An arginine on one of the target's strands is the most distinctive residue of this site: in the starting model, its charged tip pairs with acidic side chains of the binder while a phenylalanine rests against it. The target is a DUF1905 domain-containing protein from Bacillota, possibly a single domain of it, and the binder is a helical minibinder of 91 residues.

Target sequence: MKYTFTEKLLRQGNRYFIKIPFNIWEECGQKGLVPVKVSVEDHKFECRLIPKGAGNYYIPVKKSVVNKIDSNHETGVCFEVINGLTRINHDSPYTKEDPIRKIDGIRHITYPKNGYCGQICIAMLTGLSVDEIVEIMQAGAWQCSFSKLIETLDYFGISHEGKIIYTKGKEVTLPDCCIVNVKSEQKNHFSLFYKGRYYDTVGIDTNKVIGYLRIII

Starting binder: GEEEEEREFQRLLSRLRNEIASLNREEFFSELKSIISQFSSRGIQLTIKQFNQLLEAALINVELQRDDDEDEDEAFRRTEAEVEDILMEFQ

In silico complex, binder last:
Amino acid sequence: MKYTFTEKLLRQGNRYFIKIPFNIWEECGQKGLVPVKVSVEDHKFECRLIPKGAGNYYIPVKKSVVNKIDSNHETGVCFEVINGLTRINHDSPYTKEDPIRKIDGIRHITYPKNGYCGQICIAMLTGLSVDEIVEIMQAGAWQCSFSKLIETLDYFGISHEGKIIYTKGKEVTLPDCCIVNVKSEQKNHFSLFYKGRYYDTVGIDTNKVIGYLRIII
Amino acid sequence: GEEEEEREFQRLLSRLRNEIASLNREEFFSELKSIISQFSSRGIQLTIKQFNQLLEAALINVELQRDDDEDEDEAFRRTEAEVEDILMEFQ
């Protein structure tokens, strides 16, 4: 779907923006930061639409594009929403009712590269390869966070609890299926806990679980 | 209860959002820490919805404040990591 309008270029400090004159929540069914392909007076680029609240959005425009247009007049704008992972992903073929898979077992996955522990957890939950998960998440080595994990679980329709549980260093009883965050001296580590077993590519110090997100199976 | 906590959170978030464009990064994260600290000191862990709302505010702030030549994806990743570190610190 393509959206077309004309609006003035706005400046805020050293940055330039174009206000979108309609409600993105209502017209596009998108929330959060929305990735788009944009054309401003025939100058094309990709960016994320920036929410300002209540469905009001702005297009950030680089100075290199601003320098090529007449900023004193209304500017012709066209944008198209890019399919992919966002804070809200309306184009997923999966739902909570029809997820990528029903989790009835976990196959332990190894991966030769370091820094992919979060992506490995998703791969085991989805049944996809780690390389497929890296591509979908757009997250490389050491770039996986709980926020990225949650976005990816939501994309695949894998249900989870509404809160991340932080242990505060206390010993806890883990649920039947969860992604755990384990404190390390260098970097925190994600592991999958399923029916009493950690599915991990490295040794895990179970006394250092600092948080977890329950997966609803 | 949970309804009162949600209303309090939304009030604090609304105040932060009203200042988002005028706060530099240091000021913004000071206000964000204040919100998280108020709930964590009472033993209240934020919901994923509330976490996502704070993270969205942080991403908007960094997009408004970053230099034009700073890579957007790197700025967003750094900001996501910082917000998560703050949540872990104030547990």

The arginine is the target's Arg48. Around it, the binder's third and fourth helices cover a surface that mixes hydrophobic patches with more basic residues. All structures here are predicted, and every change in binding is a computational model's assessment of them, with nothing measured. Each variant is built on the working design, the best so far, and compared with it. Mutations always refer to the binder.

The first variant, E56D, shortens the binder's Glu56, a third-helix residue that lies against the target's Pro51. The change is expected to enhance affinity. Asp56 forms a salt bridge with the target's Arg87, and the binder's Leu55 now touches that arginine too. Exchanging a nonpolar contact for a charge pair plausibly helps in this setting, and E56D enters the working design.

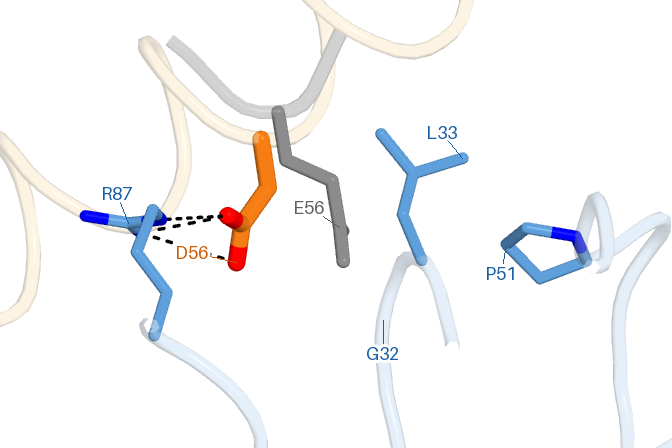
E56D near the target's Pro51 and Arg87, with the old side chain in gray, the new one in orange and target residues in blue. The close-ups each come from a single predicted structure, whose polar contacts are dashed; the description keeps to bonds found in a majority of the models.

L55A trims the leucine that has just reached the target's Arg87, while M88I alters a fourth-helix methionine nestled against the target's Tyr166 and Ile210. This variant scores below the working design. It yields no reliable bound structure, so new contacts cannot be read. Alanine offers less packing surface and isoleucine is stiffer than methionine, and either could be responsible.

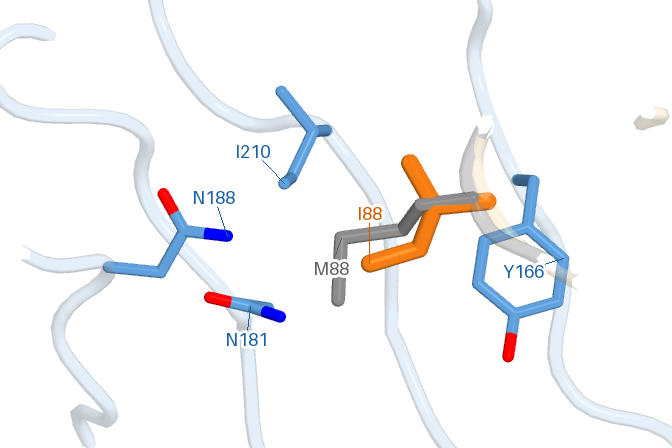
M88I beside the target's Tyr166 and Ile210.

D56E lengthens the aspartate paired with the target's Arg87, and M88N puts a short amide in place of the methionine on the target's Tyr166 and Ile210. The pair is expected to reduce affinity, and the model cannot place the binder with certainty. D56E alone would restore the lower-ranked starting sequence, so the cost of asparagine, if any, is unknown.

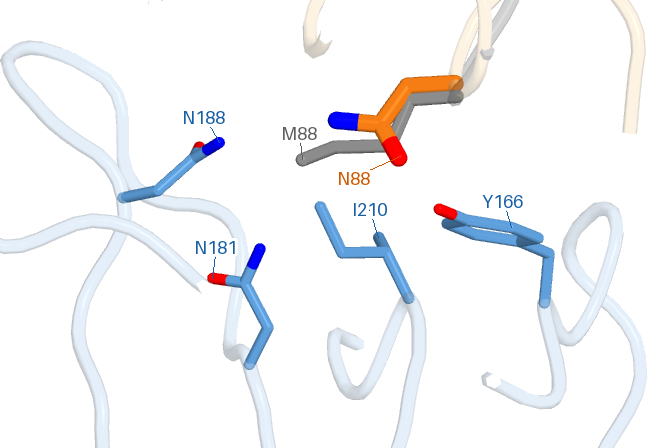
M88N near the target's Tyr166 and Ile210, with the variant overlaid on the earlier design's pose.

The binder's Arg66 sits in a loop, close to the like charge of the target's Arg15, and its Glu72 leans on the target's Arg48 from the fourth helix. R66E reverses the first charge, and E72W swaps the second for a large ring. The result is expected to be a weaker binder, with no dependable docking. Removing a repulsion looks sensible, but any benefit may be outweighed by the difficulty of fitting tryptophan.

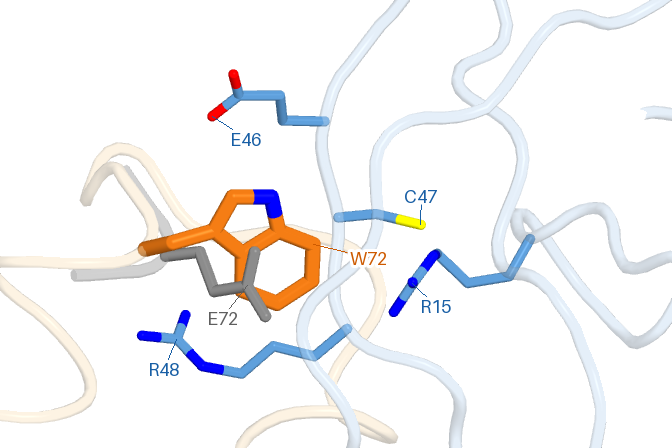
E72W by the target's Arg48 and Arg15, with the variant superimposed on the earlier design's pose.

Q45D changes a loop glutamine whose backbone hydrogen-bonds to the target's Lys163. The modelled interface deteriorates, and the binder's position becomes uncertain. Aspartate could make the same backbone bond, so the contacts do not explain the loss. It may prefer a different loop shape.

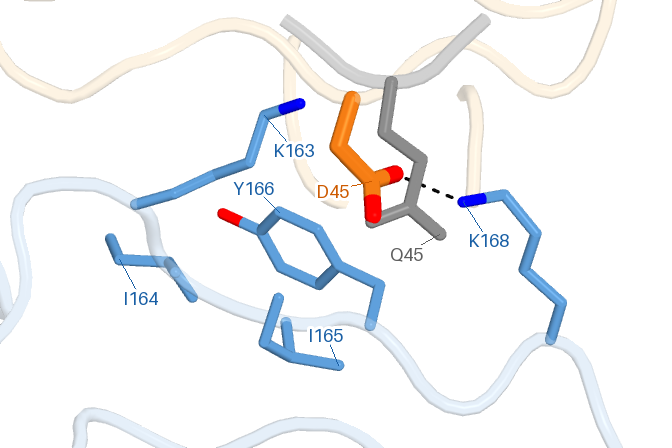
Q45D next to the target's Lys163 and Lys168.

The binder's Ile48, on the third helix, fits against the target's Ile150, Gly162, Lys163 and Ile164, with a backbone-to-backbone hydrogen bond to Gly162. I48M is tried together with Q91N, which shortens the terminal glutamine resting on the target's Tyr166. This combination scores far below the working design and gives no trustworthy complex. Flexible methionine may fill the patch less well than compact isoleucine, though the shorter terminal residue could also contribute.

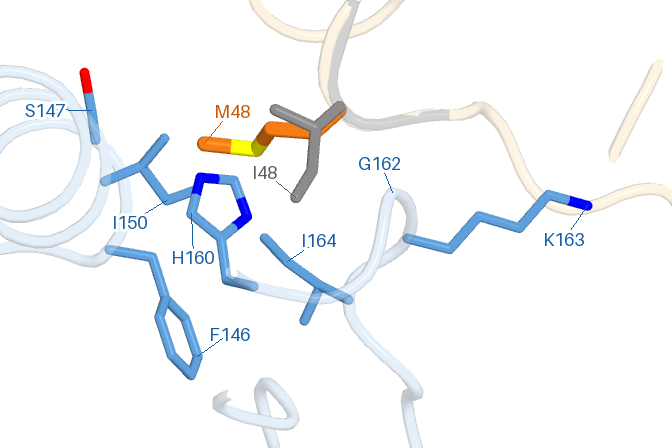
I48M among the target's Ile150, Gly162 and Ile164, with the variant placed on the earlier design's pose.

L59D puts a charge where the binder's third helix meets the target's Leu33, and E80Q neutralizes a fourth-helix glutamate that only grazes the target's Ser145, Ser147 and Lys148. Together they are expected to reduce affinity sharply. No clear binding mode emerges. Aspartate is the likelier culprit, since pressing a carboxylate against leucine strips away its water without supplying a partner, but neither mutation is tested alone.

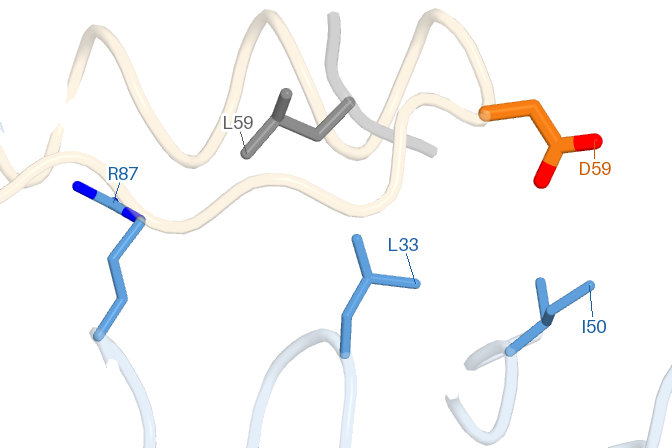
L59D facing the target's Leu33, with the variant overlaid on the earlier design's pose.

The target's Leu33 also supports the binder's Ile60, which touches the target's Pro51 as well, and the binder's Phe76, which extends to the target's Arg48. I60T makes the former smaller and more polar, while F76W enlarges the latter. The variant is expected to be a weaker binder, and its placement is unresolved. Threonine may leave the hydrophobic patch underfilled, or tryptophan may crowd it.

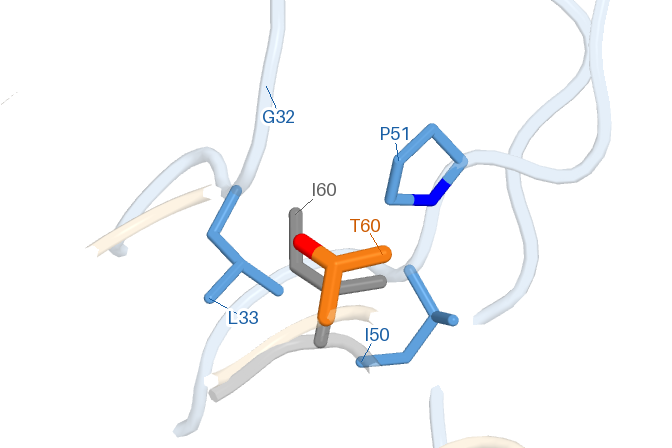
I60T beside the target's Leu33, Ile50 and Pro51.

E72Q removes the charge from the glutamate lying on the target's Arg48, and E80R reverses the one at the fringe of the target's Ser145, Ser147 and Lys148. The modelled interface deteriorates, leaving no convincing arrangement to inspect. An arginine near the target's Lys148 could be repelled, although the amide at position 72 may share the blame.

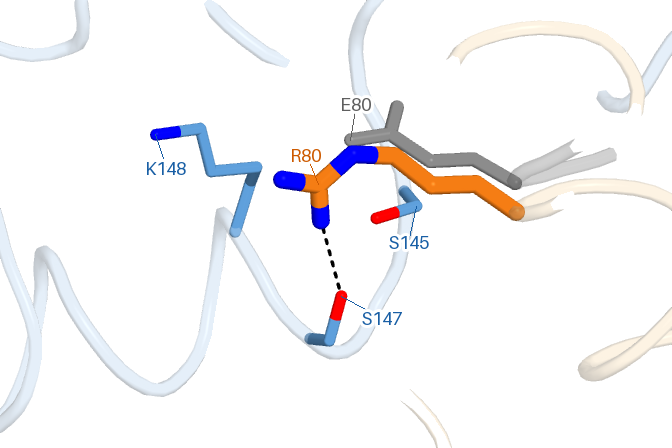
E80R near the target's Ser145, Ser147 and Lys148.

Q45W returns to the loop glutamine whose main chain bonds to the target's Lys163, this time with a bulky aromatic. It scores far below the working design, and the docking is unreliable. As with aspartate, the contacts offer no direct explanation. The two results suggest that this side chain matters indirectly, perhaps through the loop's conformation.

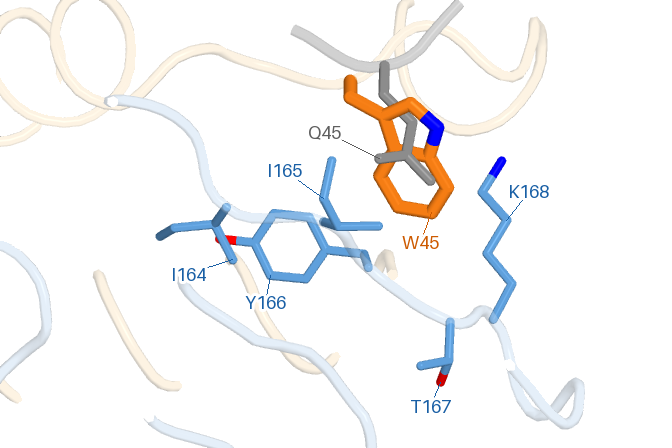
Q45W alongside the target's Ile165, Tyr166 and Lys168.

E63Q neutralizes a third-helix glutamate that forms a salt bridge and a backbone hydrogen bond with the target's Arg15 and touches its Ile50. It comes with E84R, which replaces a fourth-helix glutamate hydrogen-bonded to the target's Ser145 and to the backbone of Phe146 and Ser147. A large drop in affinity is expected, and the model finds no firm pose. Glutamine cannot keep the salt bridge, and arginine cannot accept hydrogen bonds as a carboxylate does, so both mutations are suspect.

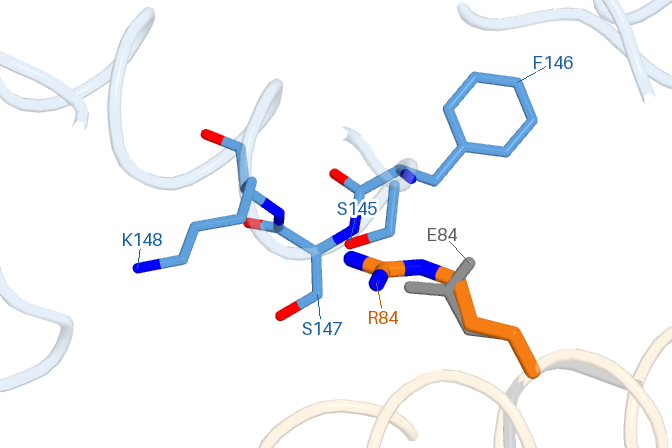
E84R by the target's Ser145, Phe146 and Ser147, with the variant set onto the earlier design's pose.

N52L replaces a third-helix asparagine that touches the target's Arg87 and bonds to it through the backbone, while M88E makes the methionine on the target's Tyr166 and Ile210 acidic. The modelled interface improves greatly. Leu52 settles against the target's Ser147, and Glu88 keeps the methionine's partners, probably because it too has an unbranched stem. Elsewhere, the binder's Phe51 reaches the target's Ile164, and its Glu80 gains a hydrogen bond to the target's Ser145 and a salt bridge with Lys148. This suggests a closer fit across the region, though neither mutation can be credited alone. Both are carried forward.

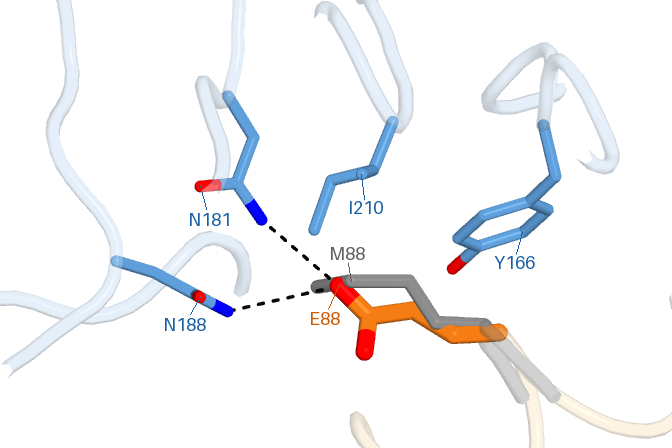
M88E against the target's Tyr166 and Ile210.

I48F puts a ring in place of the isoleucine seated on the target's Ile150 and Gly162 through Ile164. Alongside it, R66Y replaces the loop arginine, which now makes a backbone hydrogen bond to the target's Arg15 while lying near the positive charges of that residue and Lys62. The variant is expected to be a much weaker binder, with no credible bound structure. Phenylalanine may be too large to let the backbones meet at the target's Gly162, or tyrosine may disturb the binder's loop.

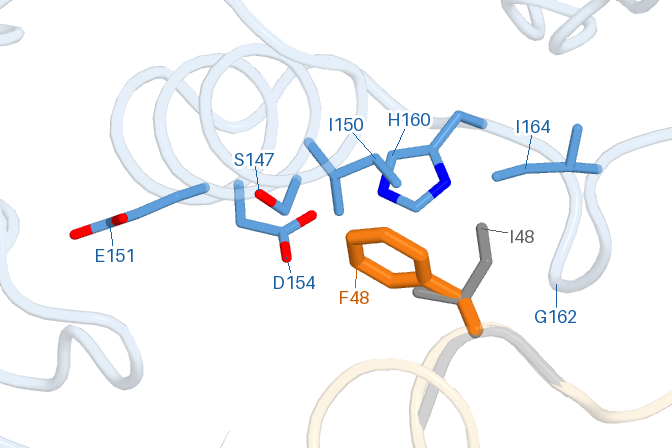
I48F near the target's Ile150, Gly162 and Ile164, with the variant superimposed on the earlier design's pose.

I48L makes a gentler change to the same isoleucine, moving only its branch point, and is again paired with R66Y beside the target's Arg15 and Lys62. This variant also scores far below the working design and cannot be placed securely. The patch may need isoleucine's exact shape, but the shared tyrosine could account for both results.

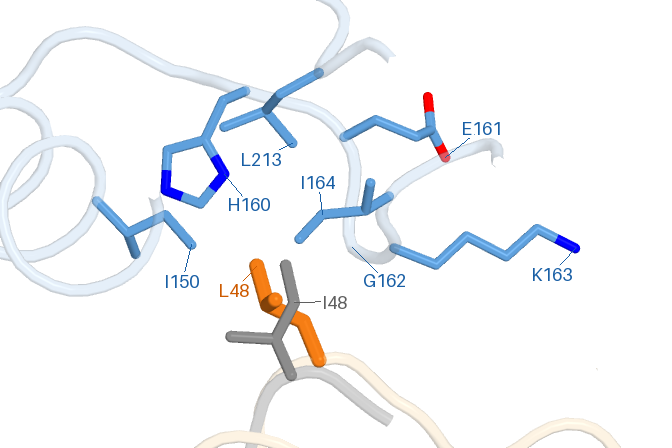
I48L among the target's Ile150, Gly162, Lys163 and Ile164.

In the working design, the binder's Asp56 now only brushes the target's Gly32 and Arg87, while its Glu72 forms a salt bridge with the target's Arg48 and bonds to that residue's backbone. D56E and E72I together are expected to enhance affinity. Glu56 again lies on the target's Pro51, and Ile72 rests against Arg48. The binder's Arg17 and Ala21 gain hydrogen bonds to the target's Pro51 and Arg15 respectively, and its Glu63 touches the target's Cys47. Lost are the bond from the binder's Glu80 to the target's Ser145 and a contact between the binder's Leu87 and the target's Tyr166.

With its salt bridge already gone, aspartate probably had little left to offer, and isoleucine may suit the nonpolar stem of the target's arginine. The individual effects remain unknown, and both mutations join the working design.

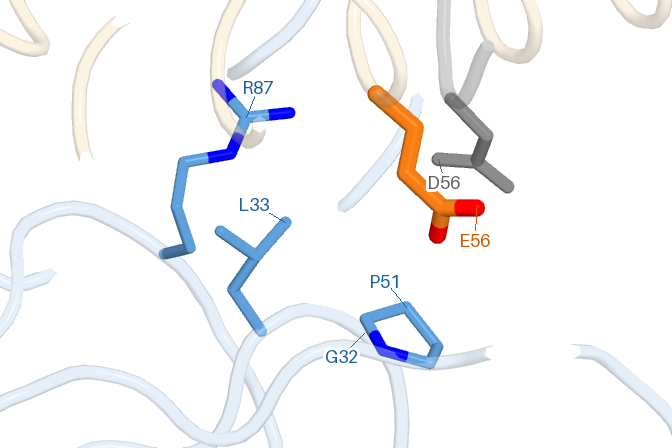
D56E near the target's Pro51 and Arg87.

E84K reverses the charge of a glutamate that now hydrogen-bonds to the target's Ser145 and Ser147 and to the backbone of Phe146 and Ser147. The modelled interface deteriorates severely. Lys84 makes only glancing contact with the target's Phe146, the binder's Thr47 leaves the target's Lys163, and its Phe51 leaves the target's Ser147 and Ile164. Serine hydroxyls and backbone NH groups suit a hydrogen-bond acceptor, so losing the carboxylate appears to loosen the surrounding region too.

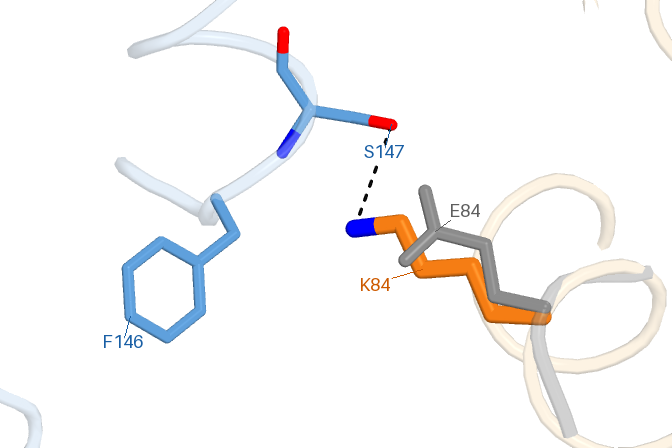
E84K by the target's Phe146 and Ser147, with the old binder overlaid on the new pose.

R66G removes the side chain of the loop arginine, now hydrogen-bonded to the backbone of the target's Glu46 and, through its own backbone, to the target's Lys62. E84P replaces the glutamate held by the target's Ser145 through Ser147. The pair is expected to reduce affinity steeply, and no well-defined complex results. Proline lacks the carboxylate and can distort a helix, while glycine may slacken the loop.

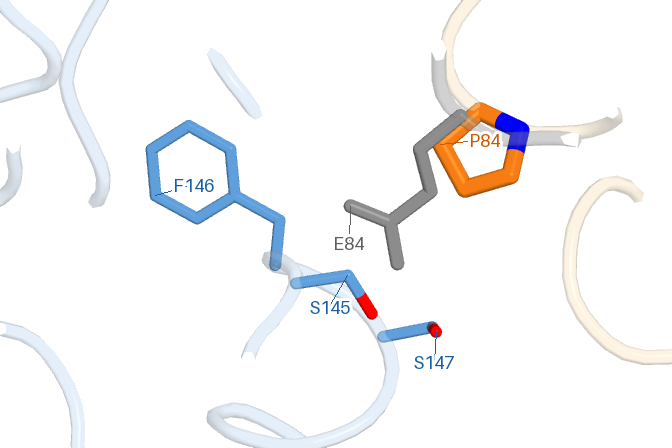
E84P beside the target's Ser145, Phe146 and Ser147.

E84R, now on its own, changes the same glutamate in its network with the target's Ser145, Phe146 and Ser147. The variant is expected to be a far weaker binder. Arg84 lies against the target's Asn188 instead. The binder's Glu80 picks up a hydrogen bond to the target's Ser145, but gives up its contact with Arg87 and its salt bridge with Lys148. As with lysine, the likely cause is a hydrogen-bond donor placed where the target offers donors of its own.

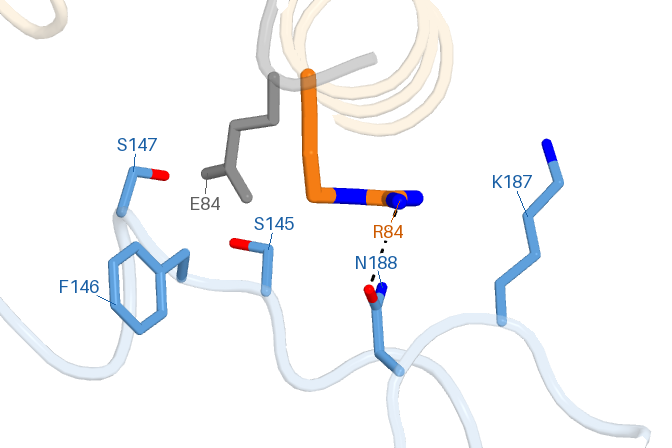
E84R with the target's Ser145, Phe146, Ser147 and Asn188.

The best design overall is the one produced by D56E and E72I. It differs from the start by N52L, E72I and M88E, since position 56 has returned to glutamate. It scores far above the starting binder, and its interface is predicted with confidence.

Final binder: GEEEEEREFQRLLSRLRNEIASLNREEFFSELKSIISQFSSRGIQLTIKQFLQLLEAALINVELQRDDDEDIDEAFRRTEAEVEDILEEFQ

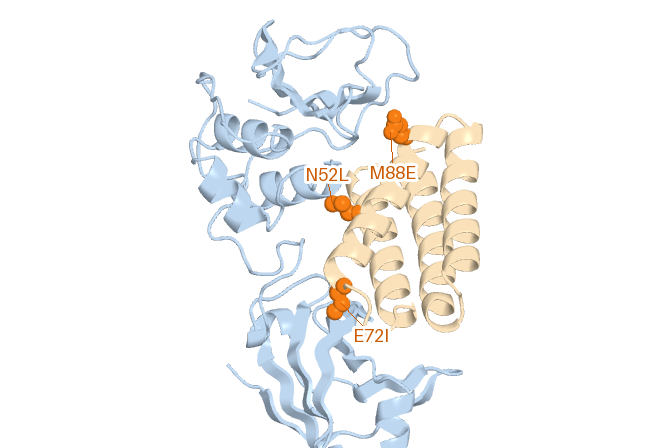
The final complex, with the target in pale blue, the binder in pale orange and side chains that differ from the start as orange spheres.

For this target, the predictions most clearly favor an acidic hydrogen-bond acceptor at binder position 84, facing the target's Ser145 through Ser147. They also favor keeping Gln45, where both single replacements are predicted to weaken binding. With less certainty, because these positions changed only in pairs, they favor isoleucine at 48 against the target's Ile150 and Gly162 through Ile164, and hydrophobic Leu59, Ile60 and Phe76 around the target's Leu33.

In the best model, the target's Arg48 is met by both charge and packing, from the binder's Asp73, Glu63, Ile72 and Phe76. The binder's Glu80 pairs with the target's Arg87 and Lys148, its Phe51 and Leu52 cover the target's Ser147, and its Glu88 lies on the target's Ile210. Position 56 accommodates either acid, with the preference apparently depending on the rest of the design. The predictions argue against positive charge at 84 and tryptophan or aspartate at 45. More tentatively, they discourage positive charge at 80, polar residues on the Leu33 patch, bulkier rings at 48, 72 or 76, and replacing Arg66 merely because it sits near like charges.